Review of a minibinder design for an NADPH-dependent FMN reductase-like domain-containing protein

The target was an NADPH-dependent FMN reductase-like domain-containing protein.

Target sequence: MKVLLINGSPRMAGNTARALQEAAAALEAEGVEAEVAWIGNKEIRGCIACGICGKKGDHRCVFDADPCNELIQKAAEADGLIVGSPVYYAGAAGSLIALLDRMFYAGGSLLRFKPAAGVAVARRAGAIEAADQINKYFQINSMPVVGSSYWNIIFGRTPGDVEGDGEGLHTMRTLGRNMAWLMRCIEAGRAAGIEAPEIEPKPFTNFVREDLLEA

Starting minibinder sequence: GDDEYLVDAIEGVVEFILEFPEDAKEILSNVAYAFGMSEDEKEELVKNVAEAIGDENIAEAVAAFLDVLENLNLSPELKQAIEDIKEKYGV

The two are predicted to dock like this:
């Protein structure tokens, strides 16, 4: 079993990376392979609403100049997903959100029923809000959101600061252990004949008034 | 840079027209905004590609898309990329 951990920070080796490494080490101690993938510090363009990925059904965005399509593939091959971000204005990093929009629009259906968790690194406030923003991508795709001994948050400003947050590091290890436990439960359930639920075809309700669109 | 994303979008549209011509009209309307097309340029694009598809000439549909792009005020690098794409897909 394998977990992909996405580092959404502009810093490759900062506090977000360190927080994710703590969770990764706990996963590996449970016999689960862990891979940390950094989104880079270059521009990541958001979705342009072209509709191509939905029509083709190939789970790829037409934009191939950044890690989005690679991360879709890695997440599809993994059994669990953790996404970490620093906090900017009580939200996740803007470049990470641009990438997640495209990743989940094109490839979210490949990730259904996989355990997932958002992780936020804050200097002070907004960590819960940023972690919850990330979790919404999982909730809309039927991905079980994995809890810990606290909200999946940790505190630090400059690289290395998270080492002083012993409770945050404990939270990251507990997240890793809980994810490994849930993944083993899912595997045991499959072996016992418990299959993932069938998703009934979605009716797309439109609440926009048609008479106003045509006037 | 931004040119890399625009080349990706152009190739994605070309491949889409070739594989799913019946759905091309909606995709082209959406993509026109990414290229900064005027409403008139968007209408010309959709009309020309739809007519070629209606005539069952998919190669002409791809050519019509690329021709509209070449008439935009694009960087020399992006114009060269369009020529490379024309060669790659035989149009």
């Amino acid at each position: 079993m394998k977990v992909l951990l996405i580092n959404g920070s502009p810093r490759m080796a900062g506090n977000t990376a360190r927080a994710l490494q703590e969770a990764a080490a706990a996963l590996e101690a449970e016999g689960v392979e862990a891979e940390v993938a950094w989104i880079g510090n270059k521009e990541i363009r958001g979705c342009i609403a072209c509709g191509i990925c939905g029509k083709k059904g190939d789970h790829r965005c037409v934009f191939d100049a950044d890690p989005c399509n690679e991360l879709i593939q890695k997440a599809a091959e993994a059994d669990g997903l953790i996404v970490g971000s620093p906090v900017y204005y009580a939200g996740a990093a803007g470049s990470l959100i641009a990438l997640l929009d495209r990743m989940f629009y094109a490839g979210g259906s490949l990730l259904r029923f996989k355990p997932a968790a958002g992780v936020a690194v804050a200097r002070r406030a907004g960590a819960i809000e940023a972690a919850d923003q990330i979790n919404k991508y999982f909730q809309i795709n039927s991905m079980p959101v994995v809890g810990s001994s606290y909200w999946n948050i940790i505190f630090g400003r400059t690289p290395g600061d998270v080492e002083g947050d012993g409770e945050g590091l404990h939270t990251m290890r507990t997240l890793g252990r809980n994810m490994a436990w849930l993944m083993r439960c899912i595997e045991a359930g499959r072996a016992a004949g418990i299959e993932a639920p069938e998703i009934e075809p979605k009716p797309f309700t439109n609440f926009v008034r048609e008479d106003l669109l045509e006037a | 840079g931004d040119d890399e994303y625009l080349v990706d979008a152009i190739e994605g549209v070309v491949e889409f027209i070739l594989e799913f011509p019946e759905d091309a009209k909606e995709i082209l309307s959406n993509v026109a905004y990414a290229f900064g097309m005027s409403e008139d340029e968007k209408e010309e694009l959709v009309k020309n590609v739809a007519e070629a598809i209606g005539d069952e000439n998919i190669a002409e549909a791809v050519a019509a898309f690329l021709d509209v792009l070449e008439n935009l005020n694009l960087s020399p690098e992006l114009k060269q990329a369009i020529e490379d794409i024309k060669e790659k897909y035989g149009v």

All structures and binding changes described here are a computational model's predictions, not experimental observations.

The first variant changed L to P at position 18, in the binder's first helix, and predicted binding was about the same. Neither the leucine nor the proline kept up any contact with the target. Proline often disrupts a helix, but this one lies near the helix's end, which may explain why it was tolerated. The starting sequence remained the working design.

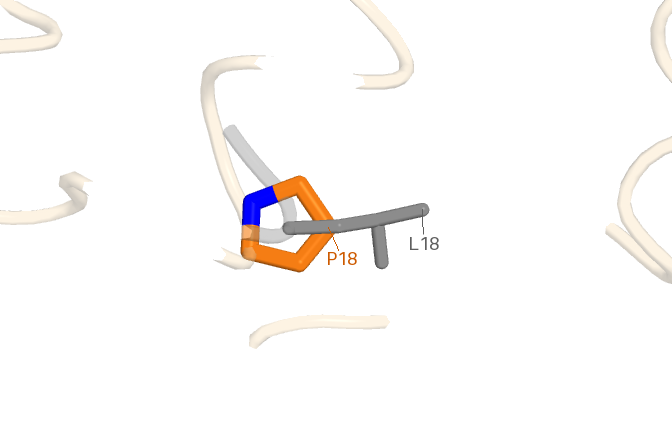
The L to P edit at position 18, with the old side chain in gray and the new one in orange; target residues, blue in the close-ups, are too distant to appear here. These views use one predicted model apiece and draw its polar contacts as dashes; some don't hold up in repeat predictions, and the text doesn't count them.

Changing D to Y at position 8, also in the first helix, was predicted to weaken binding greatly. The binder's D8 had packed against the target's F63 and D64 and formed hydrogen bonds to the backbone of D64 and A65. With tyrosine there, the model could not place the binder with confidence. A short carboxylate is well suited to accepting hydrogen bonds from a loop's backbone, and a bulky ring probably could not reproduce that fit. The edit was dropped.

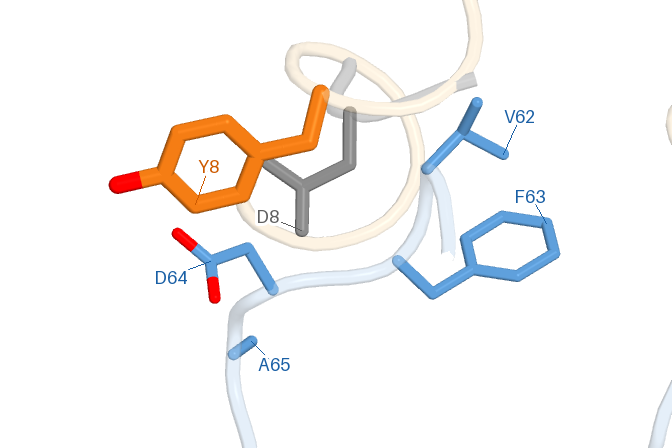
The D to Y edit at position 8, with target residues V62, F63, D64 and A65.

The next variant combined D to E at position 2, D to E at position 40 and N to D at position 48, and the predicted effect was positive. In the binder's opening loop, D2 had sat near the like charge of the target's E43. The longer E2 was still close to E43 but also formed a salt bridge with the target's R45. Binder positions 40 and 48, in the third helix, had no lasting target contact before or after. Elsewhere, the binder's V31 began to pack against the target's C50. The salt bridge is a plausible contributor, although the edits came together and none can be credited alone. All three were carried into the working design.

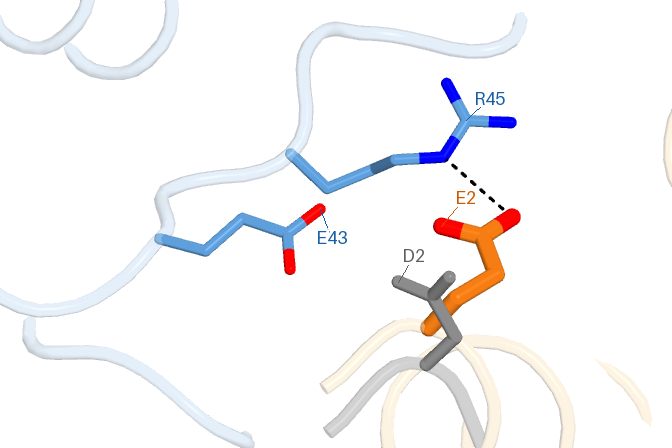
The D to E edit at position 2, with target residues E43 and R45.

With V to I at position 7, predicted binding was essentially unchanged. Although this first-helix position is next to the binder's D8, neither valine nor isoleucine engaged the target, so the extra carbon apparently had nothing to add at the interface. The working design kept valine.

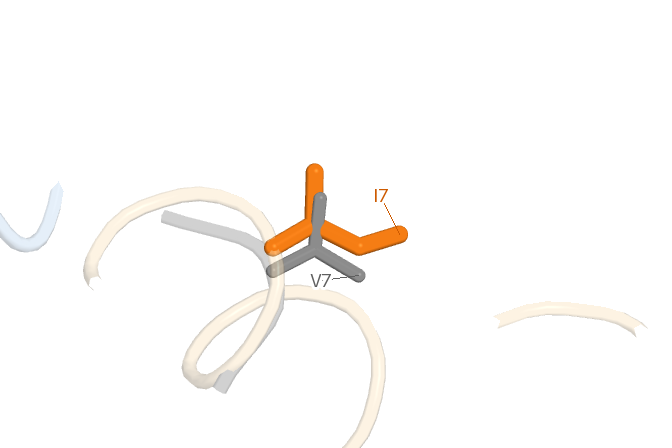
The V to I edit at position 7, with no target residue near enough to be drawn.

A variant with V to I at position 14, D to E at position 23 and I to V at position 27 had much weaker predicted binding. Position 14, in the first helix, stayed clear of the target. In the second helix, D23 had both packed against the target's K55 and formed a salt bridge with it, whereas E23 only grazed it. Likewise, I27 had packed against the target's G51 and I52, but the smaller V27 made just marginal contact with C50, G51, I52 and K55. The binder's E26 gained some packing against K55, which did not make up the loss. These edits preserved charge and hydrophobic character, so side-chain length may matter on this patch, though their separate effects are unknown. None was kept.

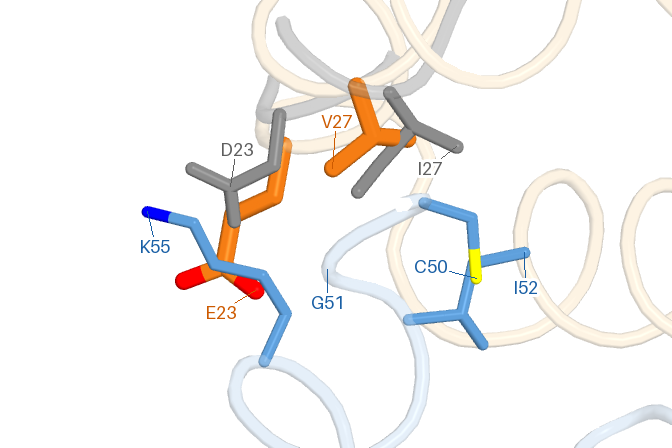
The I to V edit at position 27 and the D to E edit at position 23, with target residues C50, G51, I52 and K55.

Three first-helix edits, Y to F at position 5, D to N at position 8 and F to E at position 16, together had a large negative predicted effect. The binder's Y5 had hydrogen-bonded to the target's D66 and to the backbone of E43 and R45, while packing against R45, F63, A65 and D66. D8 had held the backbone of D64 and A65, and F16 had rested on the target's I52, K55 and K56. The variant gave no reliable bound arrangement. Phenylalanine lacks tyrosine's hydroxyl, asparagine lacks aspartate's charge, and glutamate offers little nonpolar surface, so any of these could have contributed. The working design stayed as it was.

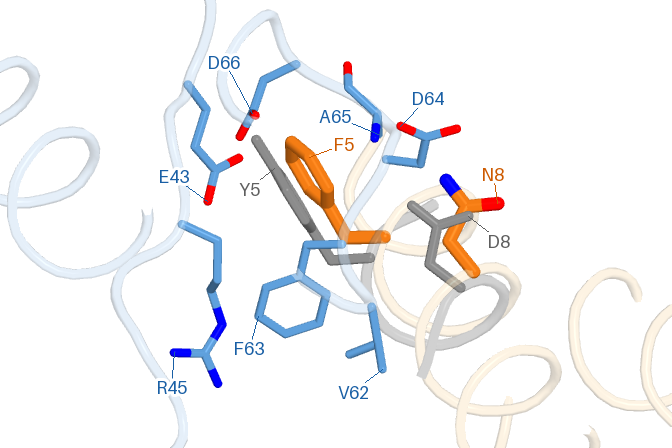
The Y to F edit at position 5 and the D to N edit at position 8, with the variant laid onto the earlier design's pose beside target residues E43, R45, V62, F63, D64, A65 and D66.

Predicted binding was far weaker after F to D at position 20, in the loop between the binder's first two helices. F20 had packed against the target's K56, and without it the binder's placement became uncertain. An acid might seem a natural partner for lysine, but lysine also has a long hydrocarbon stem that a ring can cover. The result suggests that this packing, or the ring's support of the binder's own loop, mattered more than opposite charge. Phenylalanine was retained.

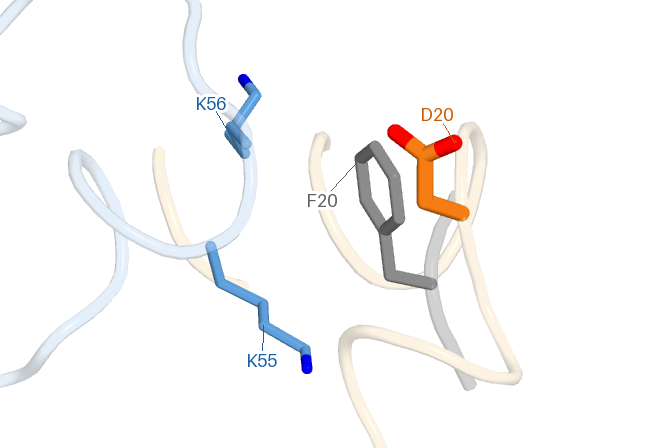
The F to D edit at position 20, with target residues K55 and K56.

Another variant made three loop edits, E to L at position 2, F to P at position 20 and N to E at position 57, and was predicted to weaken binding sharply. Beforehand, E2 had paired with the target's R45 while lying near E43, F20 had covered the target's K56, and N57 had made no persistent contact. Afterwards there was no dependable model of the complex to inspect. Losing the F20 ring again was a reasonable suspect, but this variant alone could not separate the edits. It was set aside.

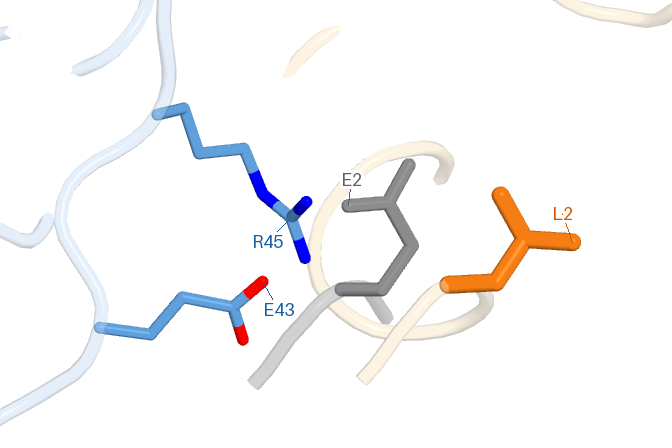
The E to L edit at position 2, with target residues E43 and R45.

For Y to L at position 33, in the second helix, the predicted effect was negative. Neither residue made a stable contact with the target in this comparison, so the contacts do not explain the loss. The working design kept Y33.

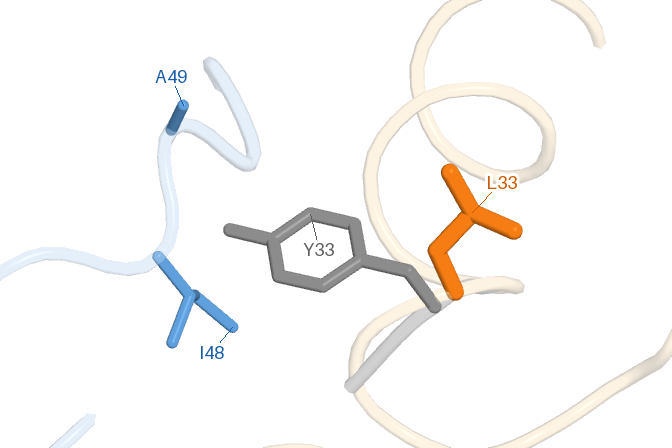
The Y to L edit at position 33, with target residues I48 and A49.

On its own, E to L at position 2 was predicted to strengthen binding. L2 had no sustained target contact, so both the salt bridge to the target's R45 and the like-charge encounter with E43 disappeared. The binder's neighboring D3 took over the salt bridge to R45. The likely benefit was that R45 kept an acidic partner while an unfavorable charge near E43 was removed. This also suggests that the earlier variant containing L2 suffered from its edits at position 20 or 57. Leucine at position 2 entered the working design.

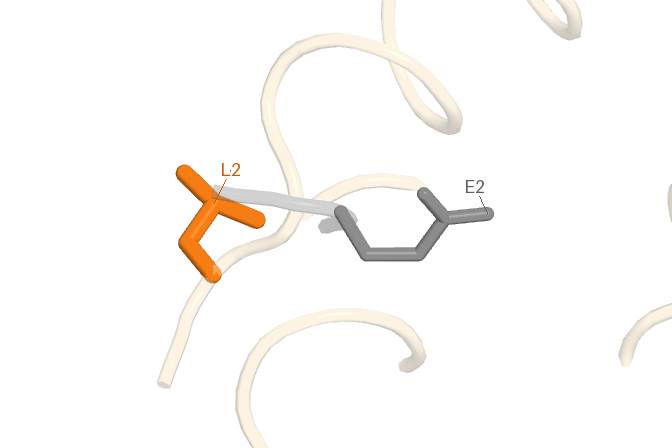
The E to L edit at position 2, with the old binder laid onto the new pose and no target residue close enough to be drawn.

Combining Y to V at position 5, D to Q at position 23 and Y to L at position 33 made predicted binding much weaker. No trustworthy bound arrangement emerged. Valine has neither the reach nor the hydroxyl with which Y5 had packed and hydrogen-bonded around the target's R45, F63 and D66. Neutral glutamine cannot replace the salt bridge from D23 to the target's K55, and L33 had already been unfavorable alone. The loss could not be assigned to one edit, and all three were discarded.

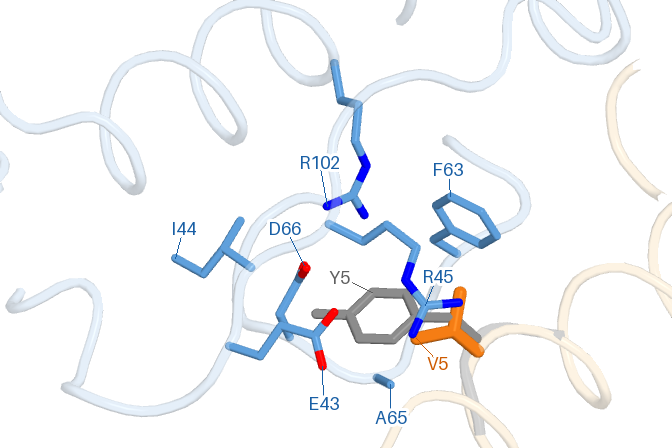
The Y to V edit at position 5, with the variant laid onto the earlier design's pose beside target residues E43, I44, R45, F63, A65, D66 and R102.

The predicted effect of D to K at position 8, Y to V at position 33 and A to M at position 34 was strongly negative. D8 had been hydrogen-bonded to the target's backbone at D64 and A65, Y33 had no steady partner, and A34, in the second helix, had packed against the target's I48. The model found no convincing placement for the variant. A lysine side chain cannot accept those hydrogen bonds, and methionine may have crowded a space that suited alanine. The result agreed with the other substitutions of D8 without isolating that edit. The working design was unchanged.

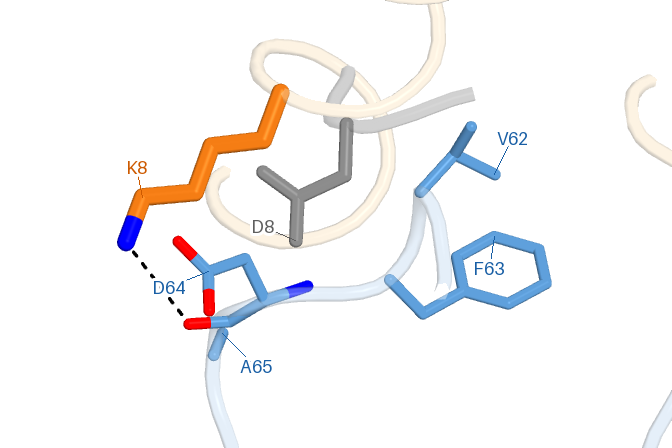
The D to K edit at position 8, with target residues V62, F63, D64 and A65.

With A to L at position 9, in the first helix, predicted binding was stronger. The binder's A9 had only brushed the target's I48, V62 and F63, whereas L9 packed against I48. The larger nonpolar side chain probably filled space that alanine had left open beside this hydrophobic patch. The edit was carried forward.

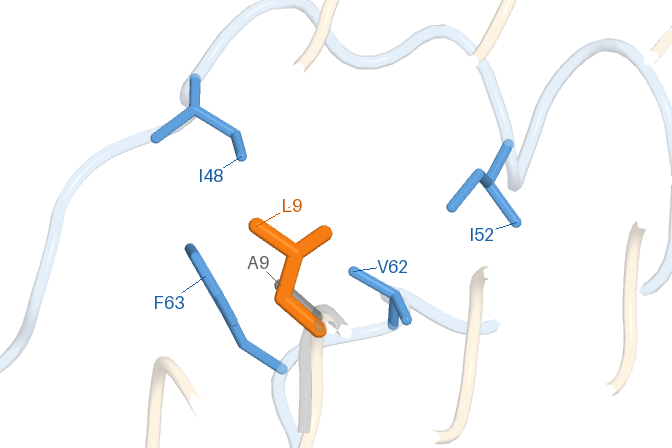
The A to L edit at position 9, with target residues I48, I52, V62 and F63.

Changing E to Y at position 4, near the start of the first helix, had a neutral predicted effect. Both side chains made only glancing contact with the target's A65. The ring found no additional packing, which suggests that this position lies at the rim of the interface. The working design kept E4.

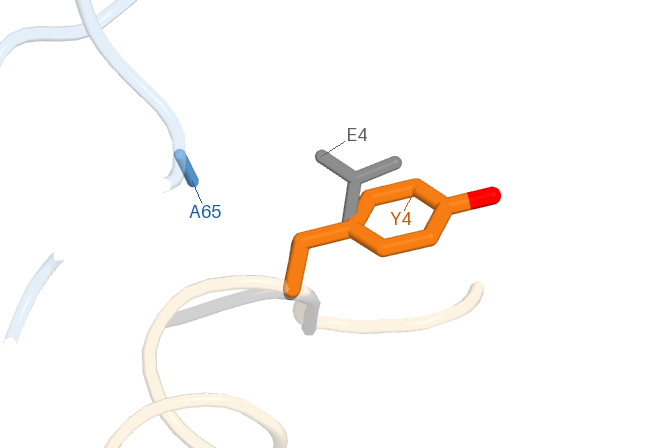
The E to Y edit at position 4, with target residue A65.

An edit of L to V at position 72 left predicted binding much as it was. This binder loop position had no regular contact with the target as either residue, and the change was not adopted.

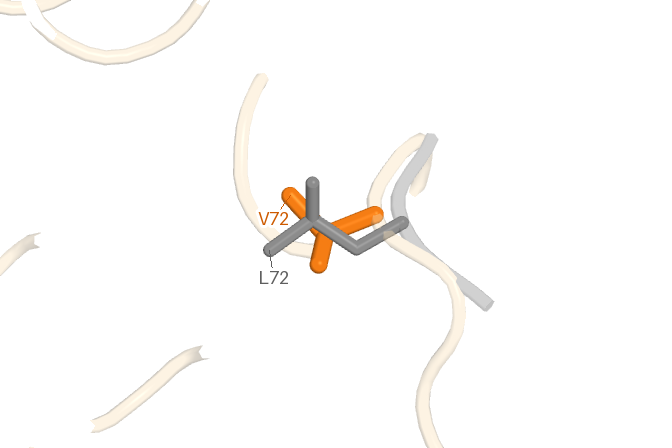
The L to V edit at position 72, with no target residue within drawing distance.

Predicted binding also held about level with Y to M at position 33. In the working design, Y33 now formed a hydrogen bond to the backbone of the target's I48, while M33 made no lasting contact. That bond therefore seemed to contribute little. The contacts do not reveal why methionine was tolerated when leucine, in an earlier working design, was not. Tyrosine stayed.

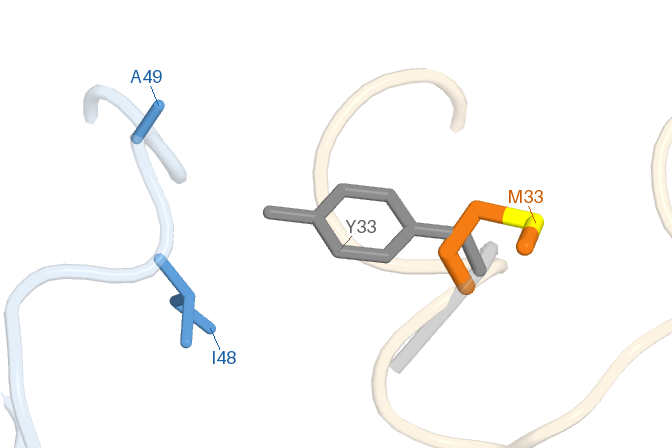
The Y to M edit at position 33, with target residues I48 and A49.

The best design overall was the working design after the edit at position 9. It differed from the start by D to L at position 2 (by way of E), A to L at position 9, D to E at position 40 and N to D at position 48. Its predicted binding was far stronger than the starting design's, and its interface was modelled with confidence.

Final minibinder sequence: GLDEYLVDLIEGVVEFILEFPEDAKEILSNVAYAFGMSEEEKEELVKDVAEAIGDENIAEAVAAFLDVLENLNLSPELKQAIEDIKEKYGV

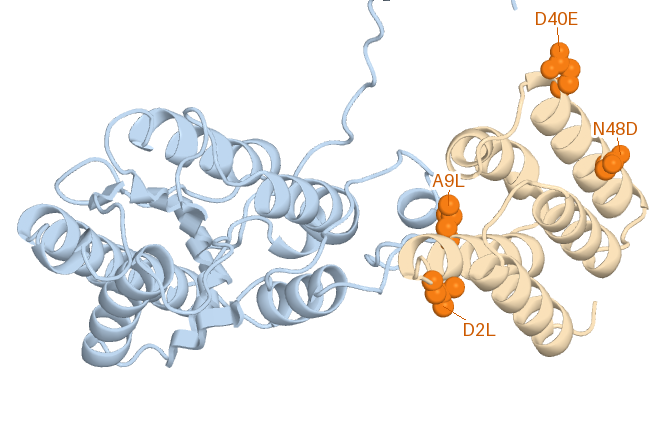
The whole final complex, with the target in pale blue, the binder in pale orange and the side chains that differ from the start as orange spheres.

Taken together, the predictions favored a binder whose first helix meets the target's loops with both hydrogen bonds and close packing. That meant aspartate at position 8 for the backbone of the target's D64 and A65, tyrosine at position 5 between the target's E43 to R45 and F63 to D66 stretches, and leucine at position 9 against the target's I48. They favored an acid at position 3 to pair with the target's R45, and leucine over an acid at position 2, near the target's E43.

At the target's K55 and K56, the favored design paired nonpolar cover from F16 and F20 with salt bridges from D23 and E26 to K55. The binder's I27 packed against the target's G51 and I52, and its N30 and V31 met the target's C50. The evidence was most direct for positions 2, 8, 9 and 20, since positions 5, 16, 23 and 27 changed only in combinations and positions 3, 26, 30 and 31 were never edited. The predictions argued against a bulky ring at position 8, an acid in place of F20 and leucine at position 33, and they urged caution with even conservative changes at positions 23 and 27. Single edits at positions 4, 7, 18 and 72, at the rim or away from the target, offered no predicted gain.